# Substitutions in a minibinder against a Paenibacillus DUF4362 protein

The surface covered by the binder on this target, a DUF4362 domain-containing protein from Paenibacillus, is made of strands and loops. Much of it comes from the N-terminal stretch of the sequence shown, with smaller pieces from the middle of the chain and near its C-terminus.

Target sequence: MFLIGCSAHLDQTNSYAAIINYNNQQYLGGQSVDIKQYTNIQSVGEIVQRVDAEVYPSAHLMSNAVDKGTKVFETSDHNLLIKQLNGEYQLFCPDDSGVKG

The starting design was an 83-residue minibinder: SLNVKIMYPPVEIERDGEFANIIIRVGYVVRDERGFPRYNETRLPVRMPYSPEVERKAERILDYILRKIREEGAPPAFRLTLQ

Structure prediction before any mutation:
């Protein structure tokens, strides 16, 4: 059953995922978050090398999207945060499909 | 095996007089044929008459979309049938 007058049109976009390699774990970038939601972040270094968008970052603190020199923070729940140019933070979460077996 | 990660916030609702404008946004990652992660964003704008039930209706639409993504690796193809 559907509502008369309801109009729905799905839009979908696709791009290369933003990736950070951190301690040989791939982390996937998502949406911006409010840093004030996090109560104990720690600086864990900065990006040491940027590679092309379609390339897996193969080493610690390498990224296909985040520029060299960008500071990386770790949250208490083991995600990463990157400060974007607009001042907002982008969340990176572990890529579960790459979990060591 | 499909790896899906849902991003926040998935629902925004704005009242526009007699109507509600709802934006449902879901970000998820699936691997392409080469195994490389691709970020996908699904955006569903819905306009319906405003009612006190609008939040519950939006949540039901979101739950349906999330279930399809988790089970099938893609959102519903096209139009939603609301119940």

All structures and outcomes described here are predictions from a model, and none was checked by experiment. In each trial, substitutions chosen by a script were applied to the best design so far, and the variant was compared with that design.

## Trial 1: Y39F

Y39F scored about level with the starting design, which was retained. The substitution removed the hydroxyl from an aromatic ring in the binder's third strand. Neither version could be placed reliably on the target, so there were no contacts to compare.

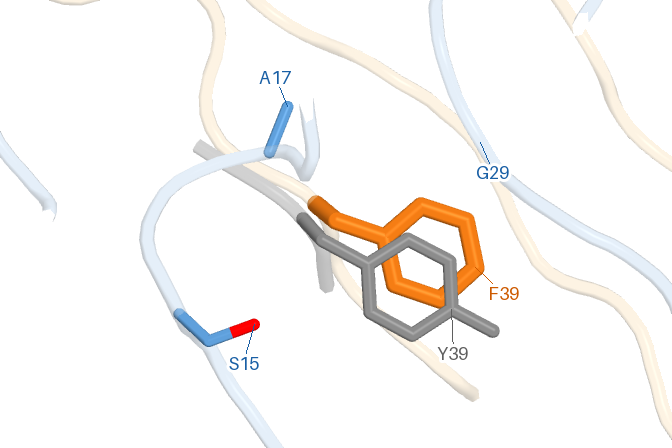
Binder substitution Y39F, with the old side chain in gray, the new one in orange and target residues S15, A17 and G29 in blue. These views use one predicted model apiece and draw its polar contacts as dashes; the discussion ignores those that don't recur across predictions.

## Trial 2: M7L+G35D

With M7L+G35D, predicted binding was essentially unchanged, and the pair was dropped. A branched side chain replaced the flexible methionine in the binder's first strand, and an acid replaced a glycine in its third. The binder's position on the target remained uncertain.

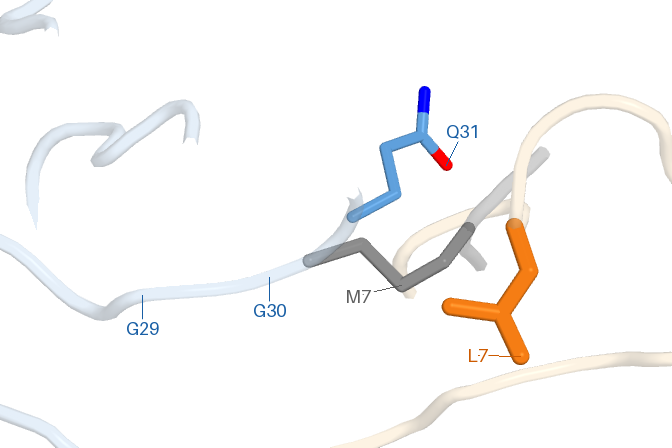
Binder substitution M7L with target residues G29, G30 and Q31.

## Trial 3: N3F+K5R

N3F+K5R scored neither clearly above nor below the starting design, which stayed in place. The pair put an aromatic ring in a loop near the binder's N-terminus and exchanged one positive side chain for another in the first strand. Again, no dependable arrangement of the two proteins emerged.

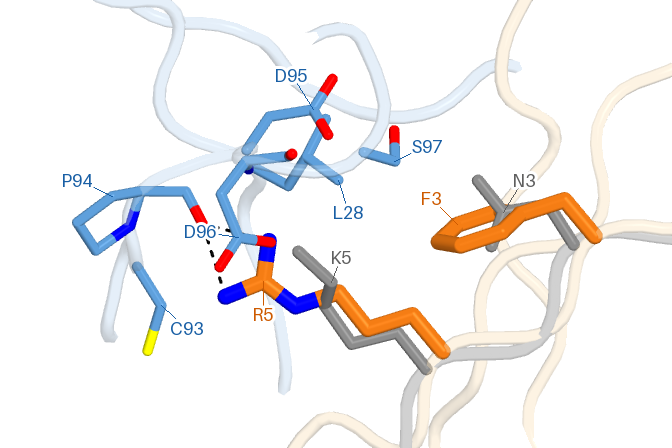
N3F+K5R, with the old binder superimposed on the new pose and target residues L28, P94, D95, D96 and S97 among those drawn.

## Trial 4: Y39L+P45T

Y39L+P45T was predicted to bind better and became the best design so far. The binder now took up a defined position, its L39 making a backbone hydrogen bond with target S15 and its T45 doing the same with target H9. That is the pattern of antiparallel strand pairing, with the binder's third strand lying alongside the target's N-terminal strand.

Proline has no amide hydrogen to donate and fits poorly in many strand positions, whereas threonine favors extended backbones. Removing the proline at 45 may therefore have allowed the pairing, although neither substitution was tried alone.

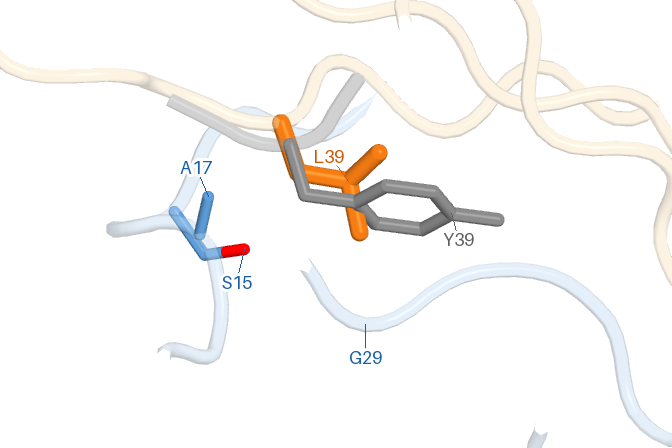
Binder substitution Y39L with target residues S15, A17 and G29.

## Trial 5: L39F+P75N

L39F+P75N left the modelled interaction about as strong as before and was not kept. Binder F39 preserved the backbone bond to target S15 and added contact with A17, while N75, in a binder loop, gave up the proline's contact with target L10. Elsewhere, binder I6 and Y8 lost touch with target Q31 and S32, and binder Y28 lost its hydrogen bond to Q12. Gains and losses may have offset each other; the backbone bond at 39 accommodated either side chain.

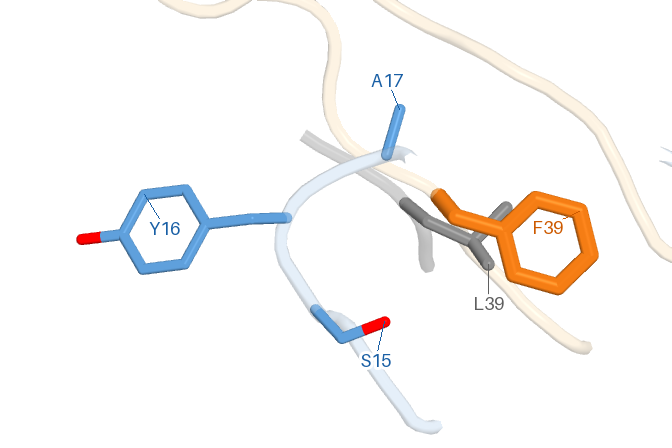
Binder substitution L39F with target residues S15, Y16 and A17.

## Trial 6: F36Y+T42L

F36Y+T42L was predicted to bind more weakly and was discarded. Binder F36 had nestled among target Y16, I19, E54, V55 and Y56, but tyrosine retained only the contact with E54. Binder L42 lay against target L10, as the threonine had. The contacts of binder I6, Y8 and Y28 with target Q31, S32 and Q12 also disappeared.

A hydroxyl is costly to bury without a partner, so the largely hydrophobic pocket may have been a poor home for tyrosine. A contribution from T42L could not be excluded.

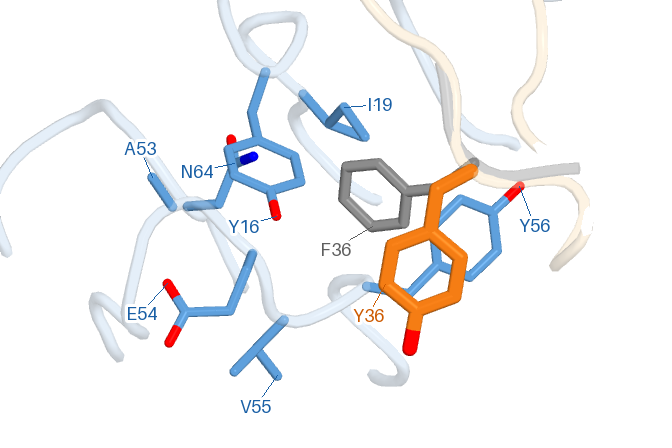
Binder substitution F36Y with target residues including Y16, I19, E54, V55 and Y56.

## Trial 7: K5L+N40W

K5L+N40W scored below the best design so far and was set aside. Binder position 5 still touched target G30, though it had lost its charge. At binder position 40, tryptophan rested against target N14 without the hydrogen bond that asparagine had made. Binder L39 gained contact with target A17, while I6 and Y8 parted from target Q31 and S32. Losing a compact polar partner for N14 was one plausible cost, but the two substitutions could not be separated.

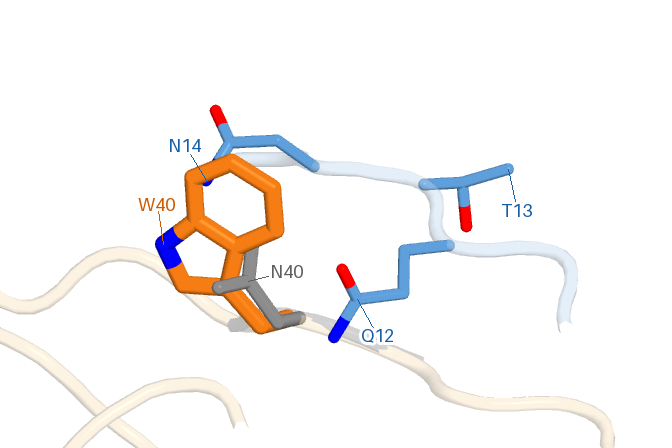
Binder substitution N40W with target residues Q12, T13 and N14.

## Trial 8: P10E

P10E was predicted to bind far more tightly and was carried forward alongside Y39L+P45T. The proline, in the binder's first strand, had made no lasting contact, and the glutamate only grazed target Q31, so direct contact did not explain the gain.

The surrounding interface shifted, however. Binder M7 met target L28, Y8 moved from target S32 to Q31 in place of binder I6, and binder R31 formed a hydrogen bond to target Y56. Binder R34 lost its bond to the backbone of target E54. Relieving the strand of a proline may have let the sheet settle more favorably, though the role of glutamate itself remained unknown.

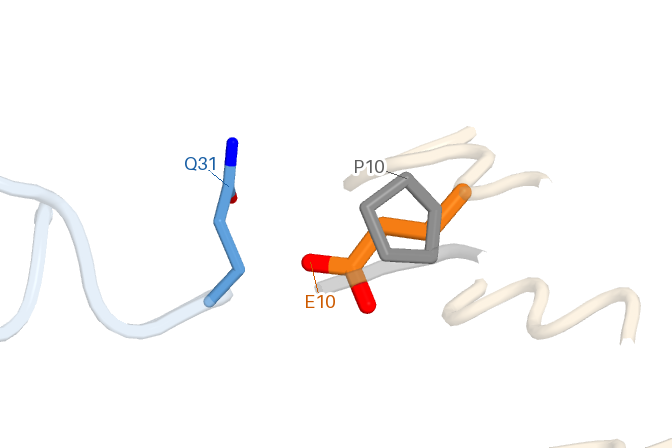
Binder substitution P10E with target residue Q31.

## Trial 9: Y28F+R34K

Y28F+R34K made little difference to predicted binding and was not adopted. Binder Y28, in the second strand, had only brushed target Q12, and the loop residue R34 had been similarly marginal against target Y16 and E54. Neither replacement held a persistent contact. Hydrogen bonds from binder N40 to target N14 and from binder T42 to target Q12 also vanished, which suggested that the N40 bond alone might not explain trial 7.

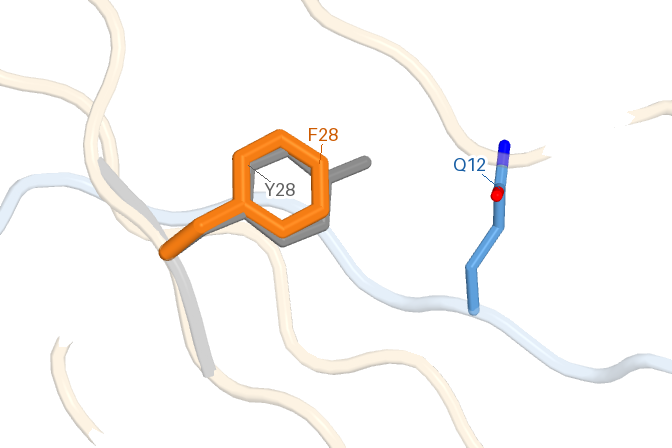
Binder substitution Y28F with target residue Q12.

## Trial 10: F78Y

F78Y scored on a par with the best design so far, and phenylalanine was retained. Either ring in this binder loop lay against target L10. The added hydroxyl apparently found room without contributing a useful interaction.

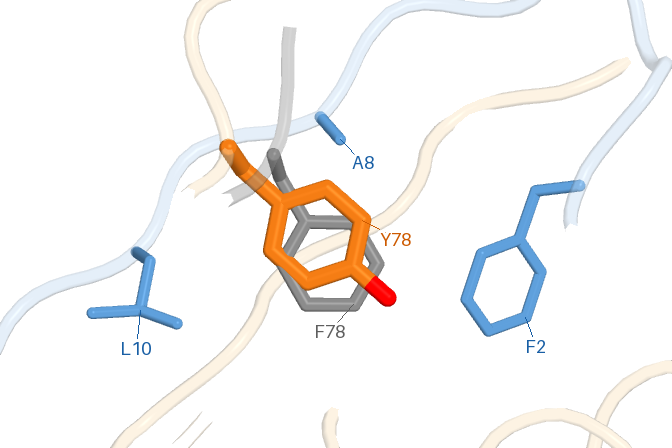
Binder substitution F78Y with target residues F2, A8 and L10.

## Trial 11: Y28N+E41L

The modelled interaction became much weaker with Y28N+E41L, and the pair was rejected. Binder position 28 lost its slight contact with target Q12, while L41 kept the backbone bond to target T13. Neighbors along the third strand fared worse: R38 lost its hydrogen bond to the backbone of target S15, L39 its contact with A17, and N40 its bond to N14.

Since phenylalanine had been tolerated at 28, the ring may have supported the binder's sheet. Leucine at 41 could equally have disturbed the pairing strand.

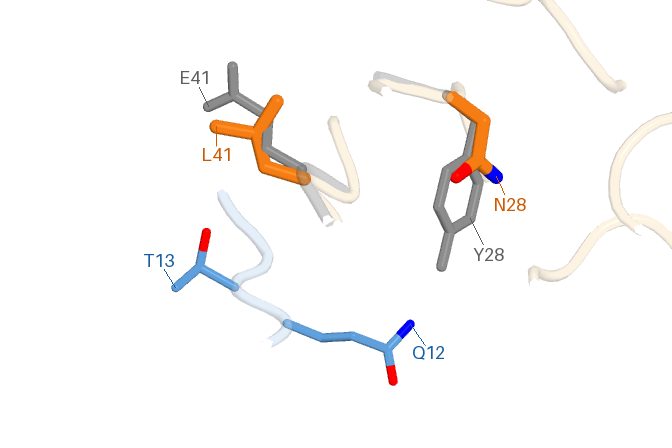
Binder substitutions Y28N+E41L with target residues Q12 and T13.

## Trial 12: Y8F+T45S

Y8F+T45S was predicted to bind worse and was dropped. Binder F8 still touched target Q31, and S45 kept the backbone bond to target H9, so the contacts offered no explanation. Serine's weaker preference for strands was one possibility, and the missing tyrosine hydroxyl another.

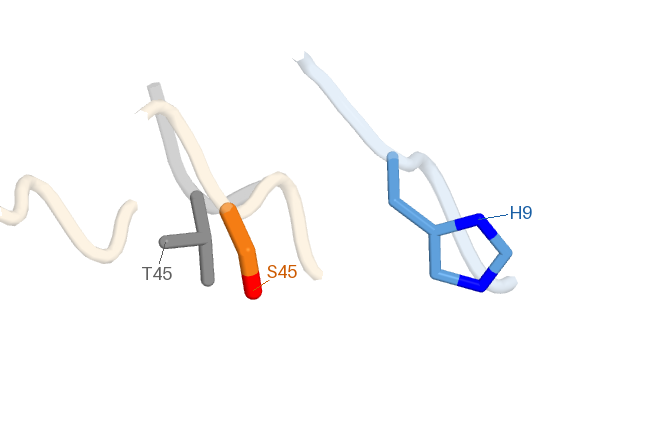
Binder substitution T45S with target residue H9.

## Trial 13: F36R+L39Y

F36R+L39Y scored far below the best design so far and was not kept. Arginine at binder position 36 exchanged all of the phenylalanine's packing with target Y16, I19, E54, V55 and Y56 for a hydrogen bond to the E54 backbone. Binder Y39 met target S15 and A17 just as leucine had.

The visible damage was thus at 36, consistent with a pocket that prefers a nonpolar ring to either a charge or the hydroxyl of trial 6. Still, tyrosine at 39 restored a starting residue and may have shared the blame.

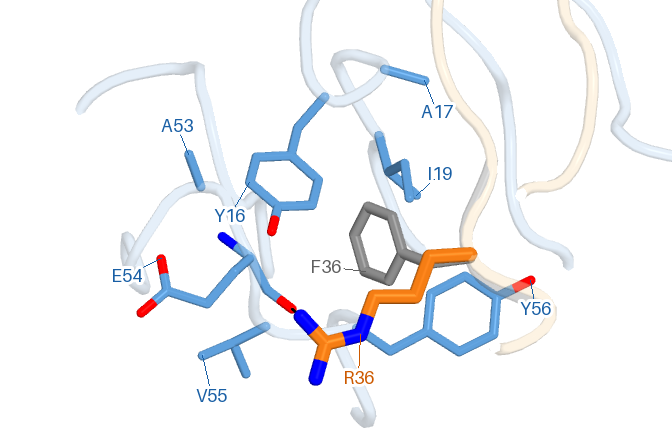
Binder substitution F36R with target residues including Y16, I19, E54, V55 and Y56.

## Trial 14: E41R+T42I

With E41R+T42I the modelled interaction got stronger, and both substitutions joined the best design so far. Binder R41 maintained the backbone bond to target T13. Binder I42 gave up threonine's hydrogen bond to target Q12 and instead lay against both L10 and Q12. Elsewhere, binder Y8 gained contact with target G30, and F78 left target L10.

Isoleucine keeps threonine's strand-favoring β-branch, which the leucine of trial 6 lacked, while adding nonpolar surface. Arginine kept position 41 long and polar, unlike the leucine of trial 11, and may have suited a target strand bearing the acidic D11. Either or both could have produced the gain.

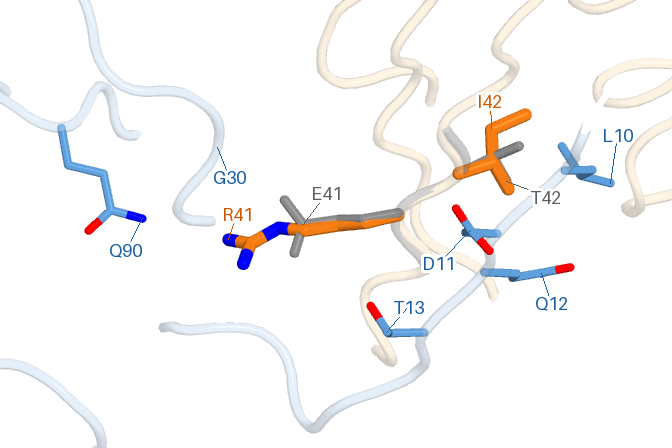
Binder substitutions E41R+T42I with target residues including L10, D11, Q12 and T13.

## Trial 15: I23T

I23T was predicted to bind about equally well and was not carried forward. Neither side chain at this position in the binder's second strand engaged the target consistently. A hydrogen bond appeared between binder T45 and the backbone of target H9, without evident benefit.

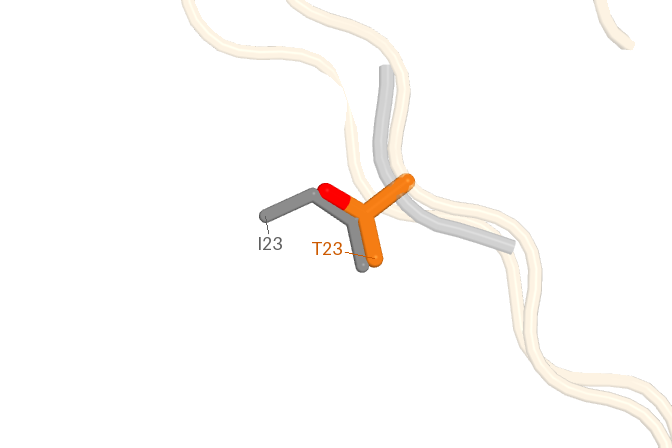
Binder substitution I23T, with no target residue near enough to be drawn.

## Trial 16: P37V

P37V was predicted to bind far more weakly, so the proline stayed. In the binder's third strand, P37 had fitted against target A17, I19, L28 and Y56. Valine kept only the packing and backbone bond with A17, and the neighboring binder F36 lost its hold on target I19, V55 and Y56.

Here the loss belonged to a single substitution. The proline ring probably both filled its own niche and constrained the backbone so that F36 sat in the pocket. Its backbone bond needed only a carbonyl, so the missing amide hydrogen was no obstacle.

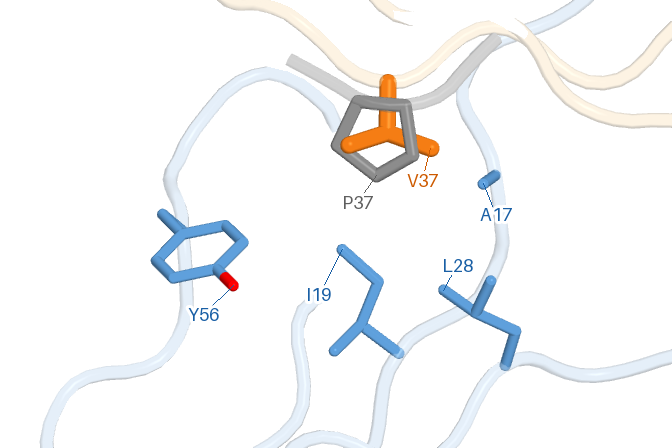
Binder substitution P37V with target residues A17, I19, L28 and Y56.

## Trial 17: R38L

R38L weakened the modelled interaction and was rejected. Binder R38 had stretched along target N14, S15 and Y16, hydrogen bonding to N14 and the S15 backbone. Leucine reached only Y16, and binder N40 also lost its bond to target N14. This polar stretch seemed to reward arginine's reach and hydrogen bond donors, neither of which leucine could supply.

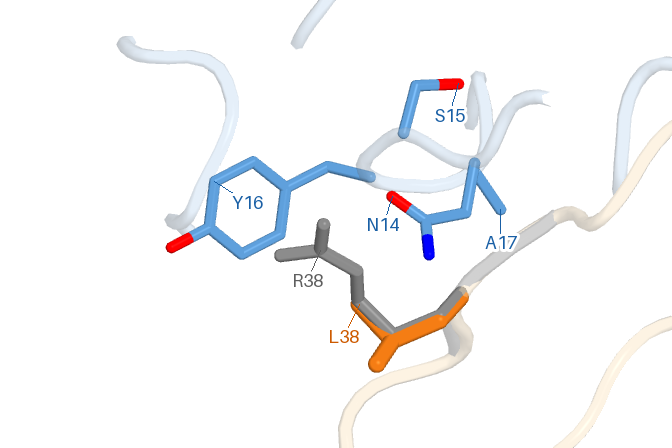
Binder substitution R38L with target residues N14, S15, Y16 and A17.

## The final design: P10E+Y39L+E41R+T42I+P45T

The best design overall came from trial 14 and included the substitutions of trials 4 and 8. It was predicted to bind far better than the start, with a confidently modelled interface.

Final sequence: SLNVKIMYPEVEIERDGEFANIIIRVGYVVRDERGFPRLNRIRLTVRMPYSPEVERKAERILDYILRKIREEGAPPAFRLTLQ

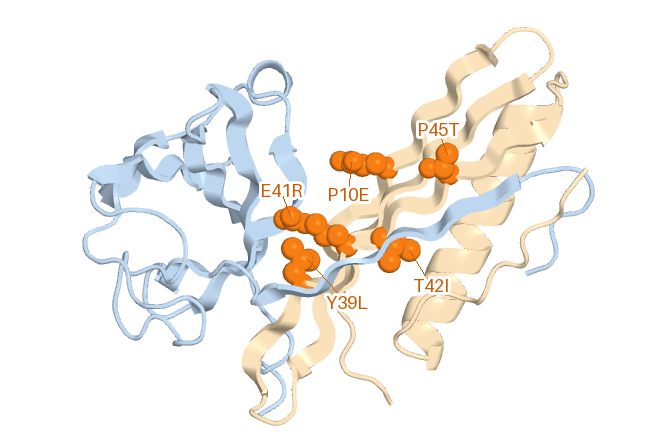
The whole final complex, with the target in pale blue, the binder in pale orange and the side chains changed by P10E+Y39L+E41R+T42I+P45T as orange spheres.

The predictions favored a binder that offered a long strand for backbone pairing, with binder residues 37, 39, 41, 43, 45 and 47 opposite target A17, S15, T13, D11, H9 and S7. At one end, they favored a nonpolar ring followed by proline, F36 and P37, against the target patch around I19 and Y56. Further along, they favored a long hydrogen bond donor at 38. Paired substitutions gave more tentative support to a small polar residue at 40, arginine at 41, a β-branched hydrophobe at 42 and threonine at 45; position 39 accepted leucine or phenylalanine.

Around that strand, binder M7 and V29 covered target L28, binder K5, R31 and R43 formed salt bridges with target D96, D95 and D11, and the binder's C-terminal loop met the target's N-terminus. The individual worth of most of these contacts went untested.

The predictions argued against proline at binder position 10 and probably 45, but also against replacing it with valine at 37. They disfavored a shorter nonpolar residue at 38 and, on the evidence of pairs only, polar or charged groups at 36 and bulky hydrophobes at 40 or 41.